# Minibinder variants against an Actinomycetes bacterial mobilisation domain-containing protein

Target sequence: MTNPEPRRARPVRKLISFSDSEWATVERRMSLAEASSFDEFARRTILDGEVKVRKIAFDPAPLGAELARIGNNINQIARQANTENVATLDEVKYTRQLVREIQALIEQAAKAAE

Starting binder (76 residues): MTEAERLEARLKALFAELEAVLDGQKESIARAMREDPTPEAKARFERAMAQYGADWYRIIREILETFRRLRREMAR

Predicted starting complex, target first:
Amino acid sequence: MTNPEPRRARPVRKLISFSDSEWATVERRMSLAEASSFDEFARRTILDGEVKVRKIAFDPAPLGAELARIGNNINQIARQANTENVATLDEVKYTRQLVREIQALIEQAAKAAE
Amino acid sequence: MTEAERLEARLKALFAELEAVLDGQKESIARAMREDPTPEAKARFERAMAQYGADWYRIIREILETFRRLRREMAR
């Protein structure tokens, strides 16, 4: 008979709390999986689960806000250029299109980060 | 050249500068989306965006001032 109990195989412990609705969801999923213990169900689910990793080096939200301000300023310039009948109107249109292209890239980046 | 013509030429030059800044910003964003997301890549991108933002603010201010001057000139 081995007399001293072996060292615990899983010595790292973390606490997690659930709301009542979250716990009801956990219980339903455990039932569907025929899980006999929360500890084993949670461990298997976490270790086998997909980890979402951000694929881009930047946070797109602050950049999107800055570009919205740029777009508004360019729209003000476009209205003034149209009112003054100034020959720069084509340049304003191209600039607006370029801002839209950058906004589309940022939207693409935000989806990739999900 | 008239003063109005000079101010219109100035506006065209300012818009060309703004386009260059926005083109650079677009390329910097596209590059950042291709790179591995290291702390170094993040720092490089944030510095570039700060510089483009500073350039954008300066150019927009100059465009608005040039429009005001042109409006006064055309009212003569």

The site on the target comprised helical stretches from Leu63 to Glu84 and from Glu91 to Ala109, the loop between them, and another loop at Arg54 to Phe58. All structures and outcomes here were computed from models of the complex, and none was measured.

Each candidate carried one edit to the binder and was compared with the reference, meaning the best design up to that point. The first reference was the starting binder, which could not be placed on the target with confidence.

## Binder helices near target Ile77 to Leu98

Glu19→Met, in binder helix 1, was likely neutral for binding relative to the reference. The binder had no reliable placement with either the charged or the nonpolar side chain, so there were no contacts to compare. Glu19 stayed.

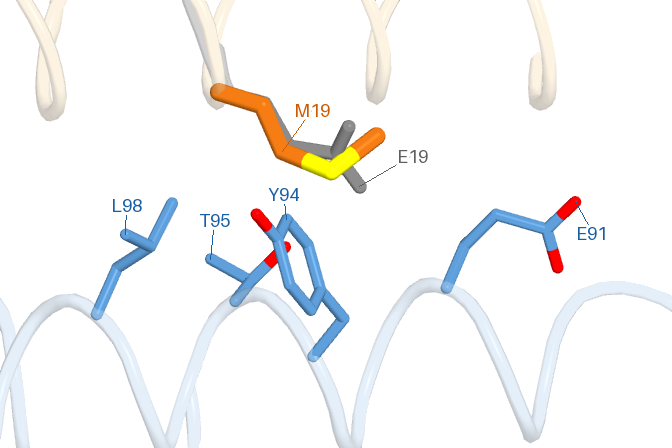
Glu19→Met, with the old side chain in gray, the new one in orange, and target Glu91, Tyr94, Thr95 and Leu98 in blue. Here and below, any dashes link polar atoms that lie close in one sampled model; only those that persist from model to model count as bonds in the text.

Phe67→Gln, in binder helix 2, greatly boosted predicted affinity. The binder now took up a defined position, with Gln67 lying against target Ile77 and hydrogen bonding to its backbone. An amide can make such a bond and a phenyl ring cannot, which may explain the gain. This candidate became the reference.

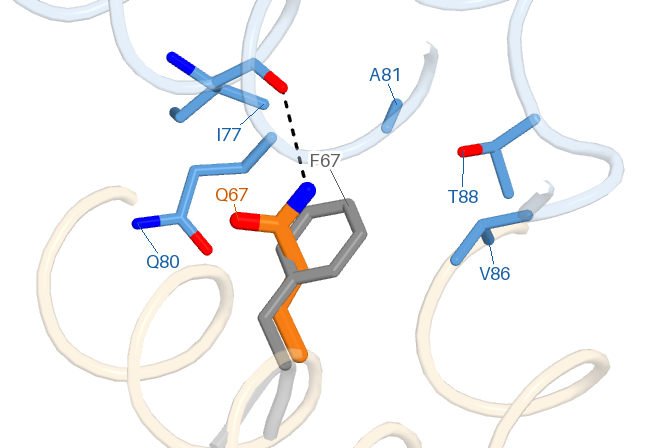
Phe67→Gln beside target Ile77, Gln80, Ala81, Val86 and Thr88.

The predicted effect of Phe15→Asn, in helix 1, was strongly negative. The ring had covered target Ile77, Thr88, Glu91 and Val92, whereas asparagine reached only Glu91. Binder Leu22 picked up target Thr95, but binder Arg71 lost its hydrogen bond to target Gln80. A small polar group probably could not fill the space between the target helices, and Phe15 was kept.

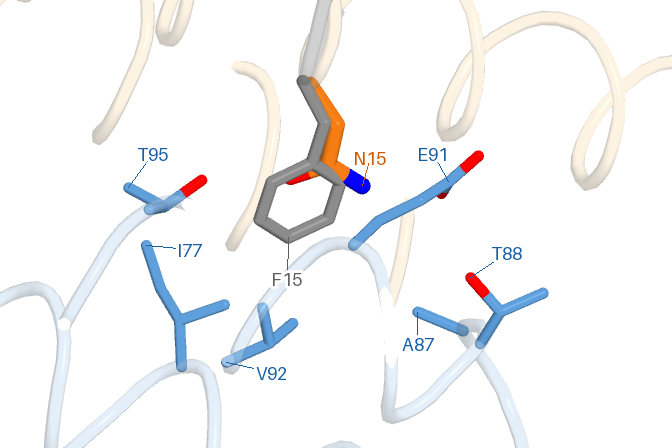
Phe15→Asn among target Ile77, Thr88, Glu91, Val92 and Thr95.

With Gln67→His in helix 2, the binder was expected to bind far worse. Histidine touched and hydrogen bonded to target Gln80, giving up both the packing and the backbone bond at target Ile77. Other contacts shifted too: binder Phe15 traded target Thr88 for Thr95, binder Trp56 traded target Asn73 for Glu66, and binder Asp23 left target Leu98. A hydrogen bond to a different partner was apparently no substitute, and the edit was dropped.

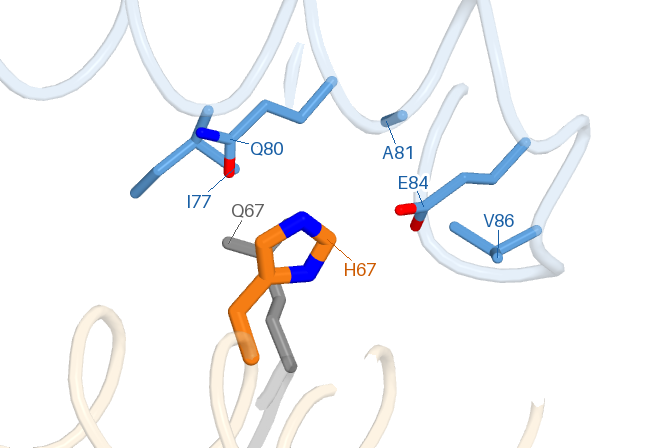
Gln67→His with target Ile77, Gln80, Ala81, Glu84 and Val86.

## The target surfaces around Glu101, Ile77 and Tyr94

For Lys26→Gln, in helix 1, the computed verdict was a large destabilization of binding. Lysine had formed a salt bridge with target Glu101 while resting on target Ile102 and Leu105. With the shorter, uncharged glutamine, the whole binder's placement became uncertain. This suggested that the charge pair helped to locate helix 1, and Lys26 was retained.

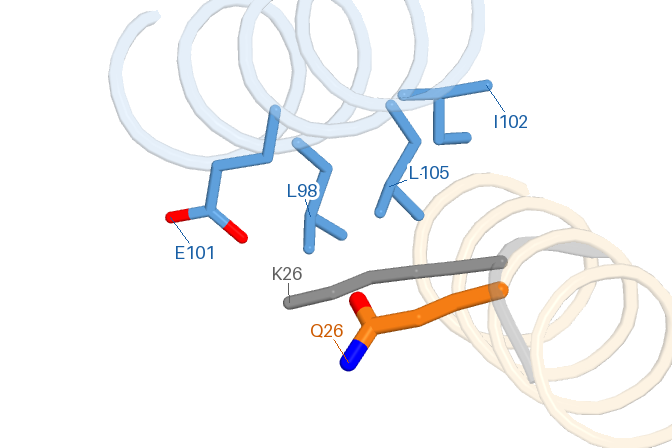
Lys26→Gln, laid onto the earlier design's pose, with target Leu98, Glu101, Ile102 and Leu105.

Gln67→Met, in helix 2, was likely to be highly detrimental to binding. Methionine lay against target Ile77, Gln80 and Ala81 but made no backbone hydrogen bond, and binder Arg71 lost its bond to target Gln80. Since methionine is close to glutamine in size, the result pointed to the amide as the important feature. The reference was unchanged.

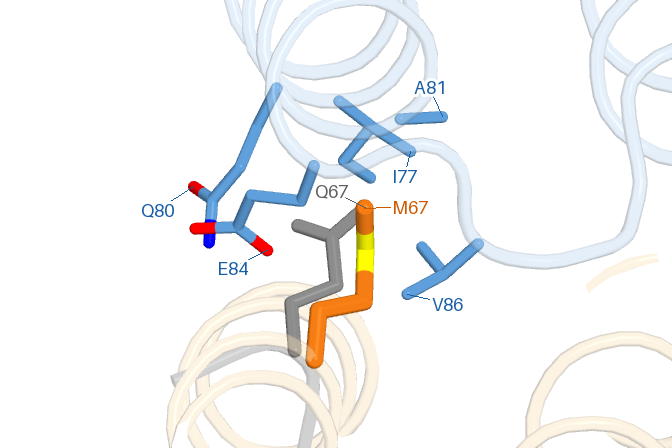
Gln67→Met near target Ile77, Gln80, Ala81, Glu84 and Val86.

Asp23→Gln, in helix 1, raised predicted affinity. Glutamine kept the contact with target Leu98 and added a hydrogen bond to target Tyr94, plausibly through its longer reach. Farther away, binder Met49 met target Leu63, and binder Trp56 moved from target Asn73 to Glu66 and Leu67, so the gain may not have been purely local. The new reference carried Phe67→Gln/Asp23→Gln.

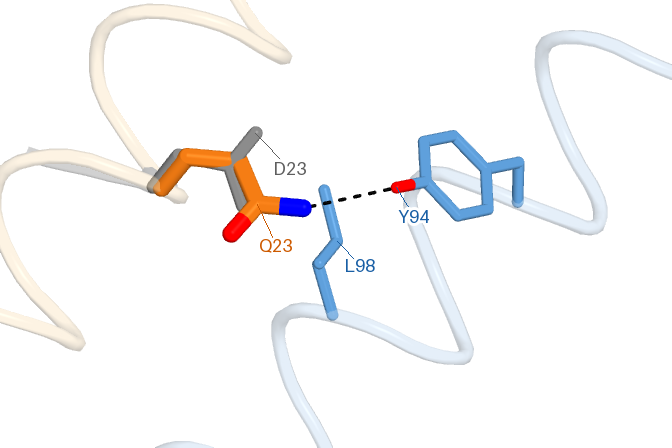
Asp23→Gln beside target Tyr94 and Leu98.

The modelled effect of Gln67→Ser, in helix 2, was negative. Glutamine had touched target Ile77 and Gln80 and bonded to the Ile77 backbone, while serine held no consistent contact. Binder Phe15 also lost target Ile77, binder Trp56 lost target Glu66, and binder Leu64 lost target Gln76. Serine can donate a hydrogen bond but was probably too short to do so here, and Gln67 stayed.

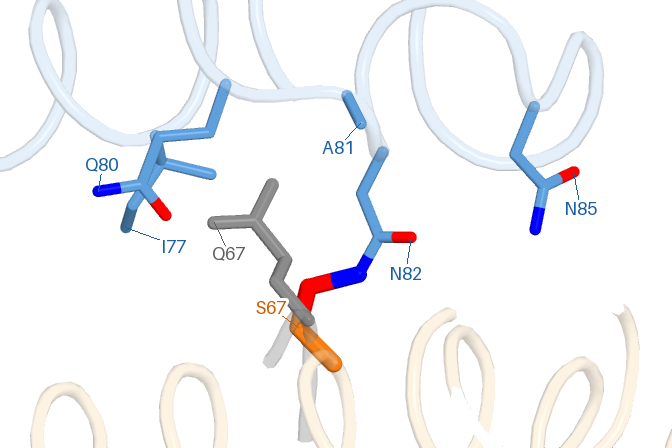
Gln67→Ser with target Ile77, Gln80, Ala81, Asn82 and Asn85.

## The binder loop and the middle of helix 2

With Pro37→Trp in the loop between its helices, the binder was predicted to bind worse. Proline had lain along target Val53, Lys55, Ile56 and Ala57, whereas tryptophan met Ala57 and Phe58. Binder Met33 lost target Phe58, although binder Tyr57 gained a hydrogen bond to target Arg69. The bulky ring may have displaced Met33, or the turn may have depended on proline's rigidity. Pro37 was kept.

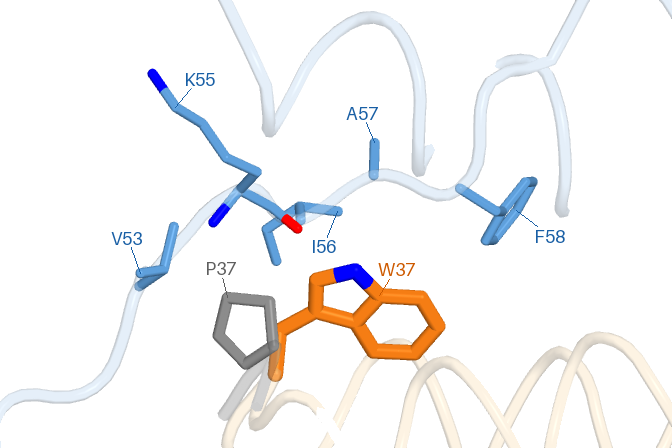
Pro37→Trp alongside target Val53, Lys55, Ile56, Ala57 and Phe58.

Trp56→Asn, in helix 2, was computed to stabilize binding. Tryptophan had touched target Glu66, Leu67 and Ile70, and asparagine kept only Ile70, so the contacts did not explain the improvement. One possibility was that the large ring, whose partners had shifted between candidates, fitted awkwardly. The reference became Phe67→Gln/Asp23→Gln/Trp56→Asn.

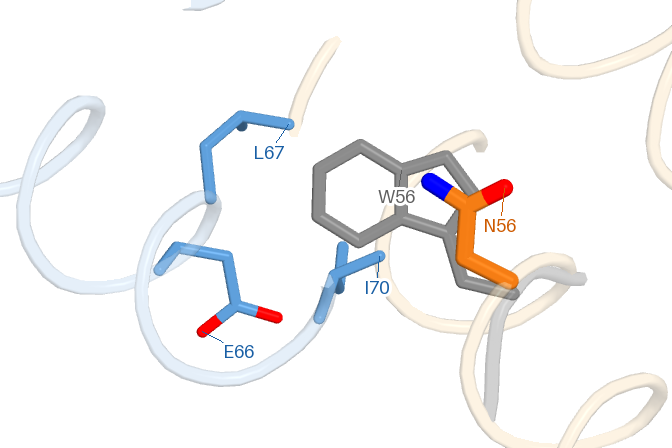
Trp56→Asn facing target Glu66, Leu67 and Ile70.

Ile60→Val, one turn along helix 2, was likely detrimental to binding. Isoleucine had sat on target Ile70, Asn73 and Ile74, while valine touched Asn73 and Ile77. Binder Gln67 lost its packing on target Ile77, and target Gln80 exchanged its hydrogen bond with binder Arg71 for bonds with binder Gln67 and the Leu64 backbone. Binder Ile29 gained target Ile106. Removing a single carbon seemed to loosen the hydrophobic fit and disturb its surroundings, so Ile60 remained.

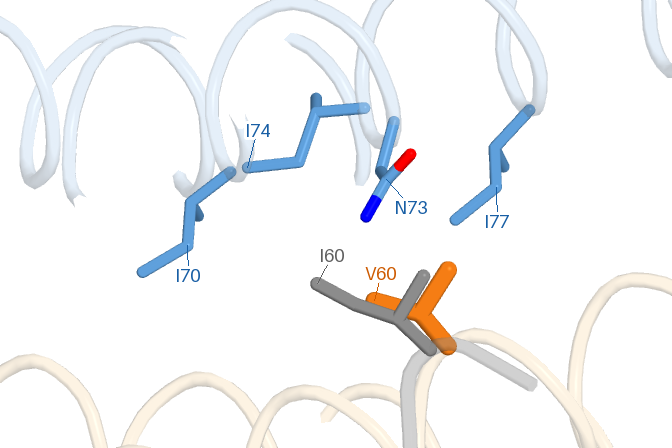
Ile60→Val among target Ile70, Asn73, Ile74 and Ile77.

## The target surfaces around Phe58 and Glu66

Met33→Ile, near the end of helix 1, left predicted affinity about the same. Isoleucine preserved methionine's contacts with target Phe58, Leu105 and Ala109 and dropped Gln108. This mostly nonpolar patch appeared to accept a branched side chain as readily as a flexible one. The reference kept Met33.

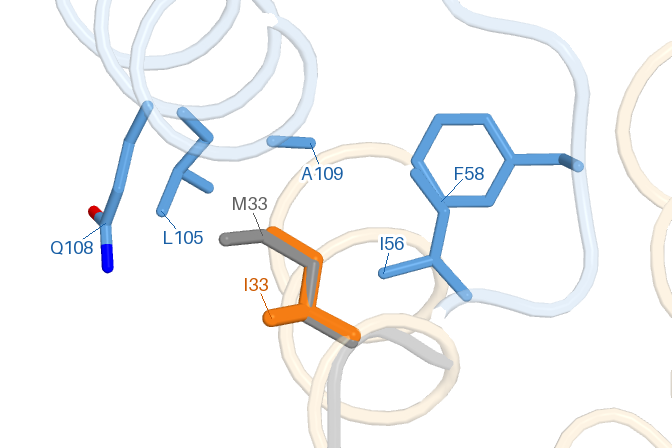
Met33→Ile with target Ile56, Phe58, Leu105, Gln108 and Ala109.

The predicted effect of Met33→Ala was neutral. Alanine only grazed target Ile56, Phe58 and Ala109, while binder Ile29 gained target Ile106 and binder Ala30 gained target Leu105. Either these neighbours compensated or methionine's packing had contributed little. The edit was not carried forward.

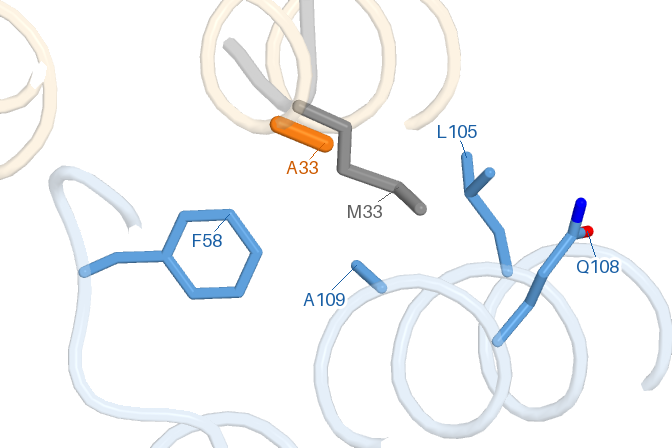
Met33→Ala near target Phe58, Leu105, Gln108 and Ala109.

With Tyr57→Trp in helix 2, the binder was expected to bind about as well as the reference. Tyrosine had made no persistent contact, whereas tryptophan spread over target Glu66, Arg69, Ile70 and Asn73 and hydrogen bonded to Glu66. The cost of removing water from this largely polar surface may have cancelled the benefit. Tyr57 stayed.

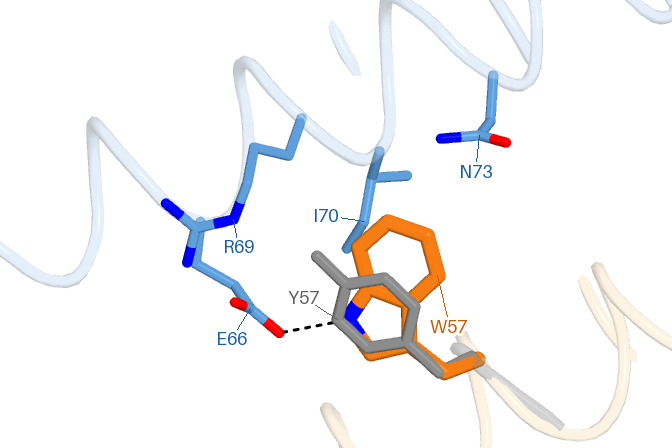
Tyr57→Trp beside target Glu66, Arg69, Ile70 and Asn73.

For Met33→Leu, back in helix 1, the computed verdict was neutral. Leucine held on to target Phe58 and Ala109 but not Leu105 or Gln108, which suggested that this position did not need to reach the latter pair. The reference stood.

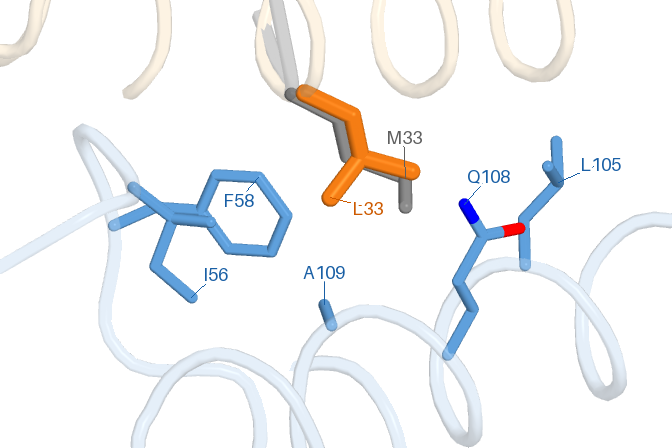
Met33→Leu among target Ile56, Phe58, Leu105, Gln108 and Ala109.

Met33→Ser was likely neutral for binding. Serine merely brushed target Lys55, Ile56, Phe58 and Ala109, and binder Ile29 lost target Leu105. Since even a small polar residue was tolerated without new packing elsewhere, position 33 probably contributed little. Methionine was retained.

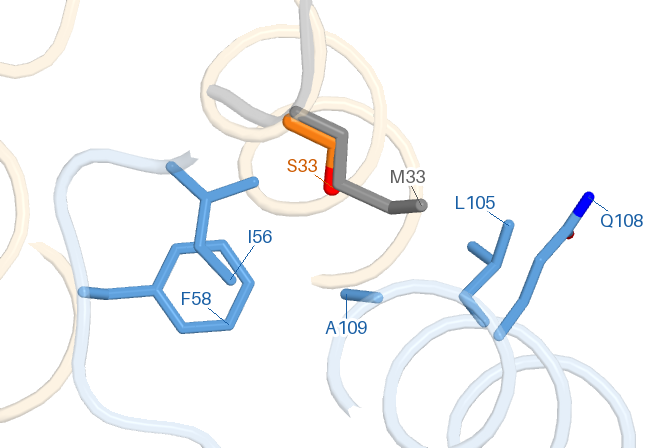
Met33→Ser facing target Ile56, Phe58, Leu105, Gln108 and Ala109.

## Helix 2 along target Gln76 to Asn85

Leu70→Thr, late in binder helix 2, spared predicted affinity. Leucine had rested on target Asn85, while threonine only skimmed target Glu84 and Asn85, and binder Leu11 came into contact with Asn85. This polar edge of the site seemed not to require a large hydrophobic partner at position 70. The edit was not adopted.

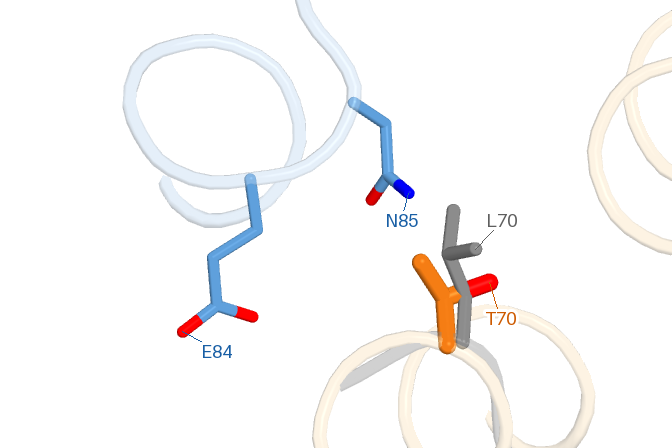
Leu70→Thr next to target Glu84 and Asn85.

The modelled effect of Leu64→Val, also in helix 2, was neutral. Leucine had touched target Gln76 and Ile77, and the shorter valine kept Ile77. That nonpolar contact may have been all the position needed. Leu64 stayed in the reference.

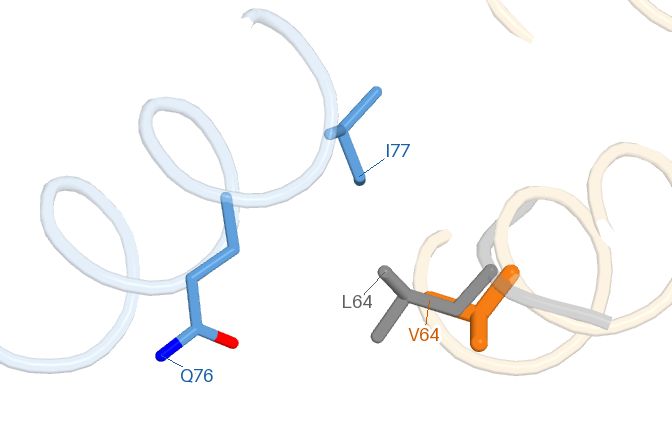
Leu64→Val with target Gln76 and Ile77.

## The whole interface

The best design overall was Phe67→Gln/Asp23→Gln/Trp56→Asn. It was predicted to bind far better than the starting binder, with a confidently modelled interface.

Best binder sequence: MTEAERLEARLKALFAELEAVLQGQKESIARAMREDPTPEAKARFERAMAQYGADNYRIIREILETQRRLRREMAR

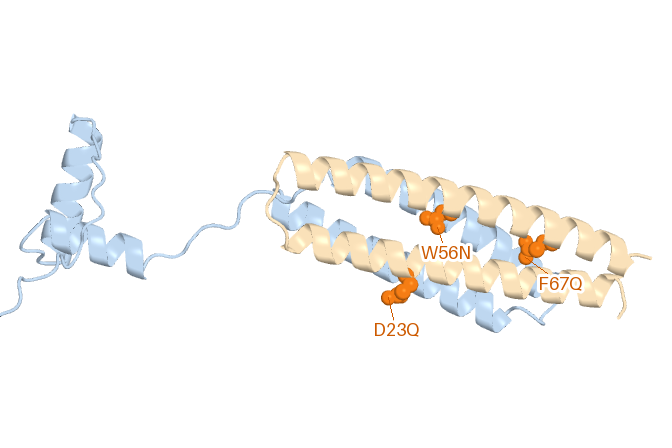
The whole final complex, with the target in pale blue, the binder in pale orange, and side chains that differ from the start as orange spheres.

The predictions favored hydrophobic packing along the target helices, combined with precisely placed polar groups. The strongest preferences were for binder Gln67, whose amide reached the backbone of target Ile77; binder Phe15, whose ring spanned target Ile77 and Val92; and binder Lys26, whose charge paired with target Glu101. Isoleucine was preferred at binder position 60 and proline at 37. Binder Arg71, which bonded to target Gln80 and Glu84, and binder Leu22, which lay on target Leu98, Val99 and Ile102, were never edited, so their importance remained untested.

The predictions also favored asparagine over tryptophan at binder position 56 and glutamine over aspartate at 23. The latter's hydrogen bond to target Tyr94 did not appear among the final contacts, so the reason for that preference remained uncertain.

The binder edits to avoid, on these predictions, were replacing Gln67 with a ring, a nonpolar chain or a short polar group, putting a small polar residue at 15, removing the charge at 26, shortening Ile60, and placing tryptophan at 37 or 56. Positions 33, 57, 64 and 70 tolerated the substitutions tried without gaining from them, and added contact alone was a poor guide to predicted affinity.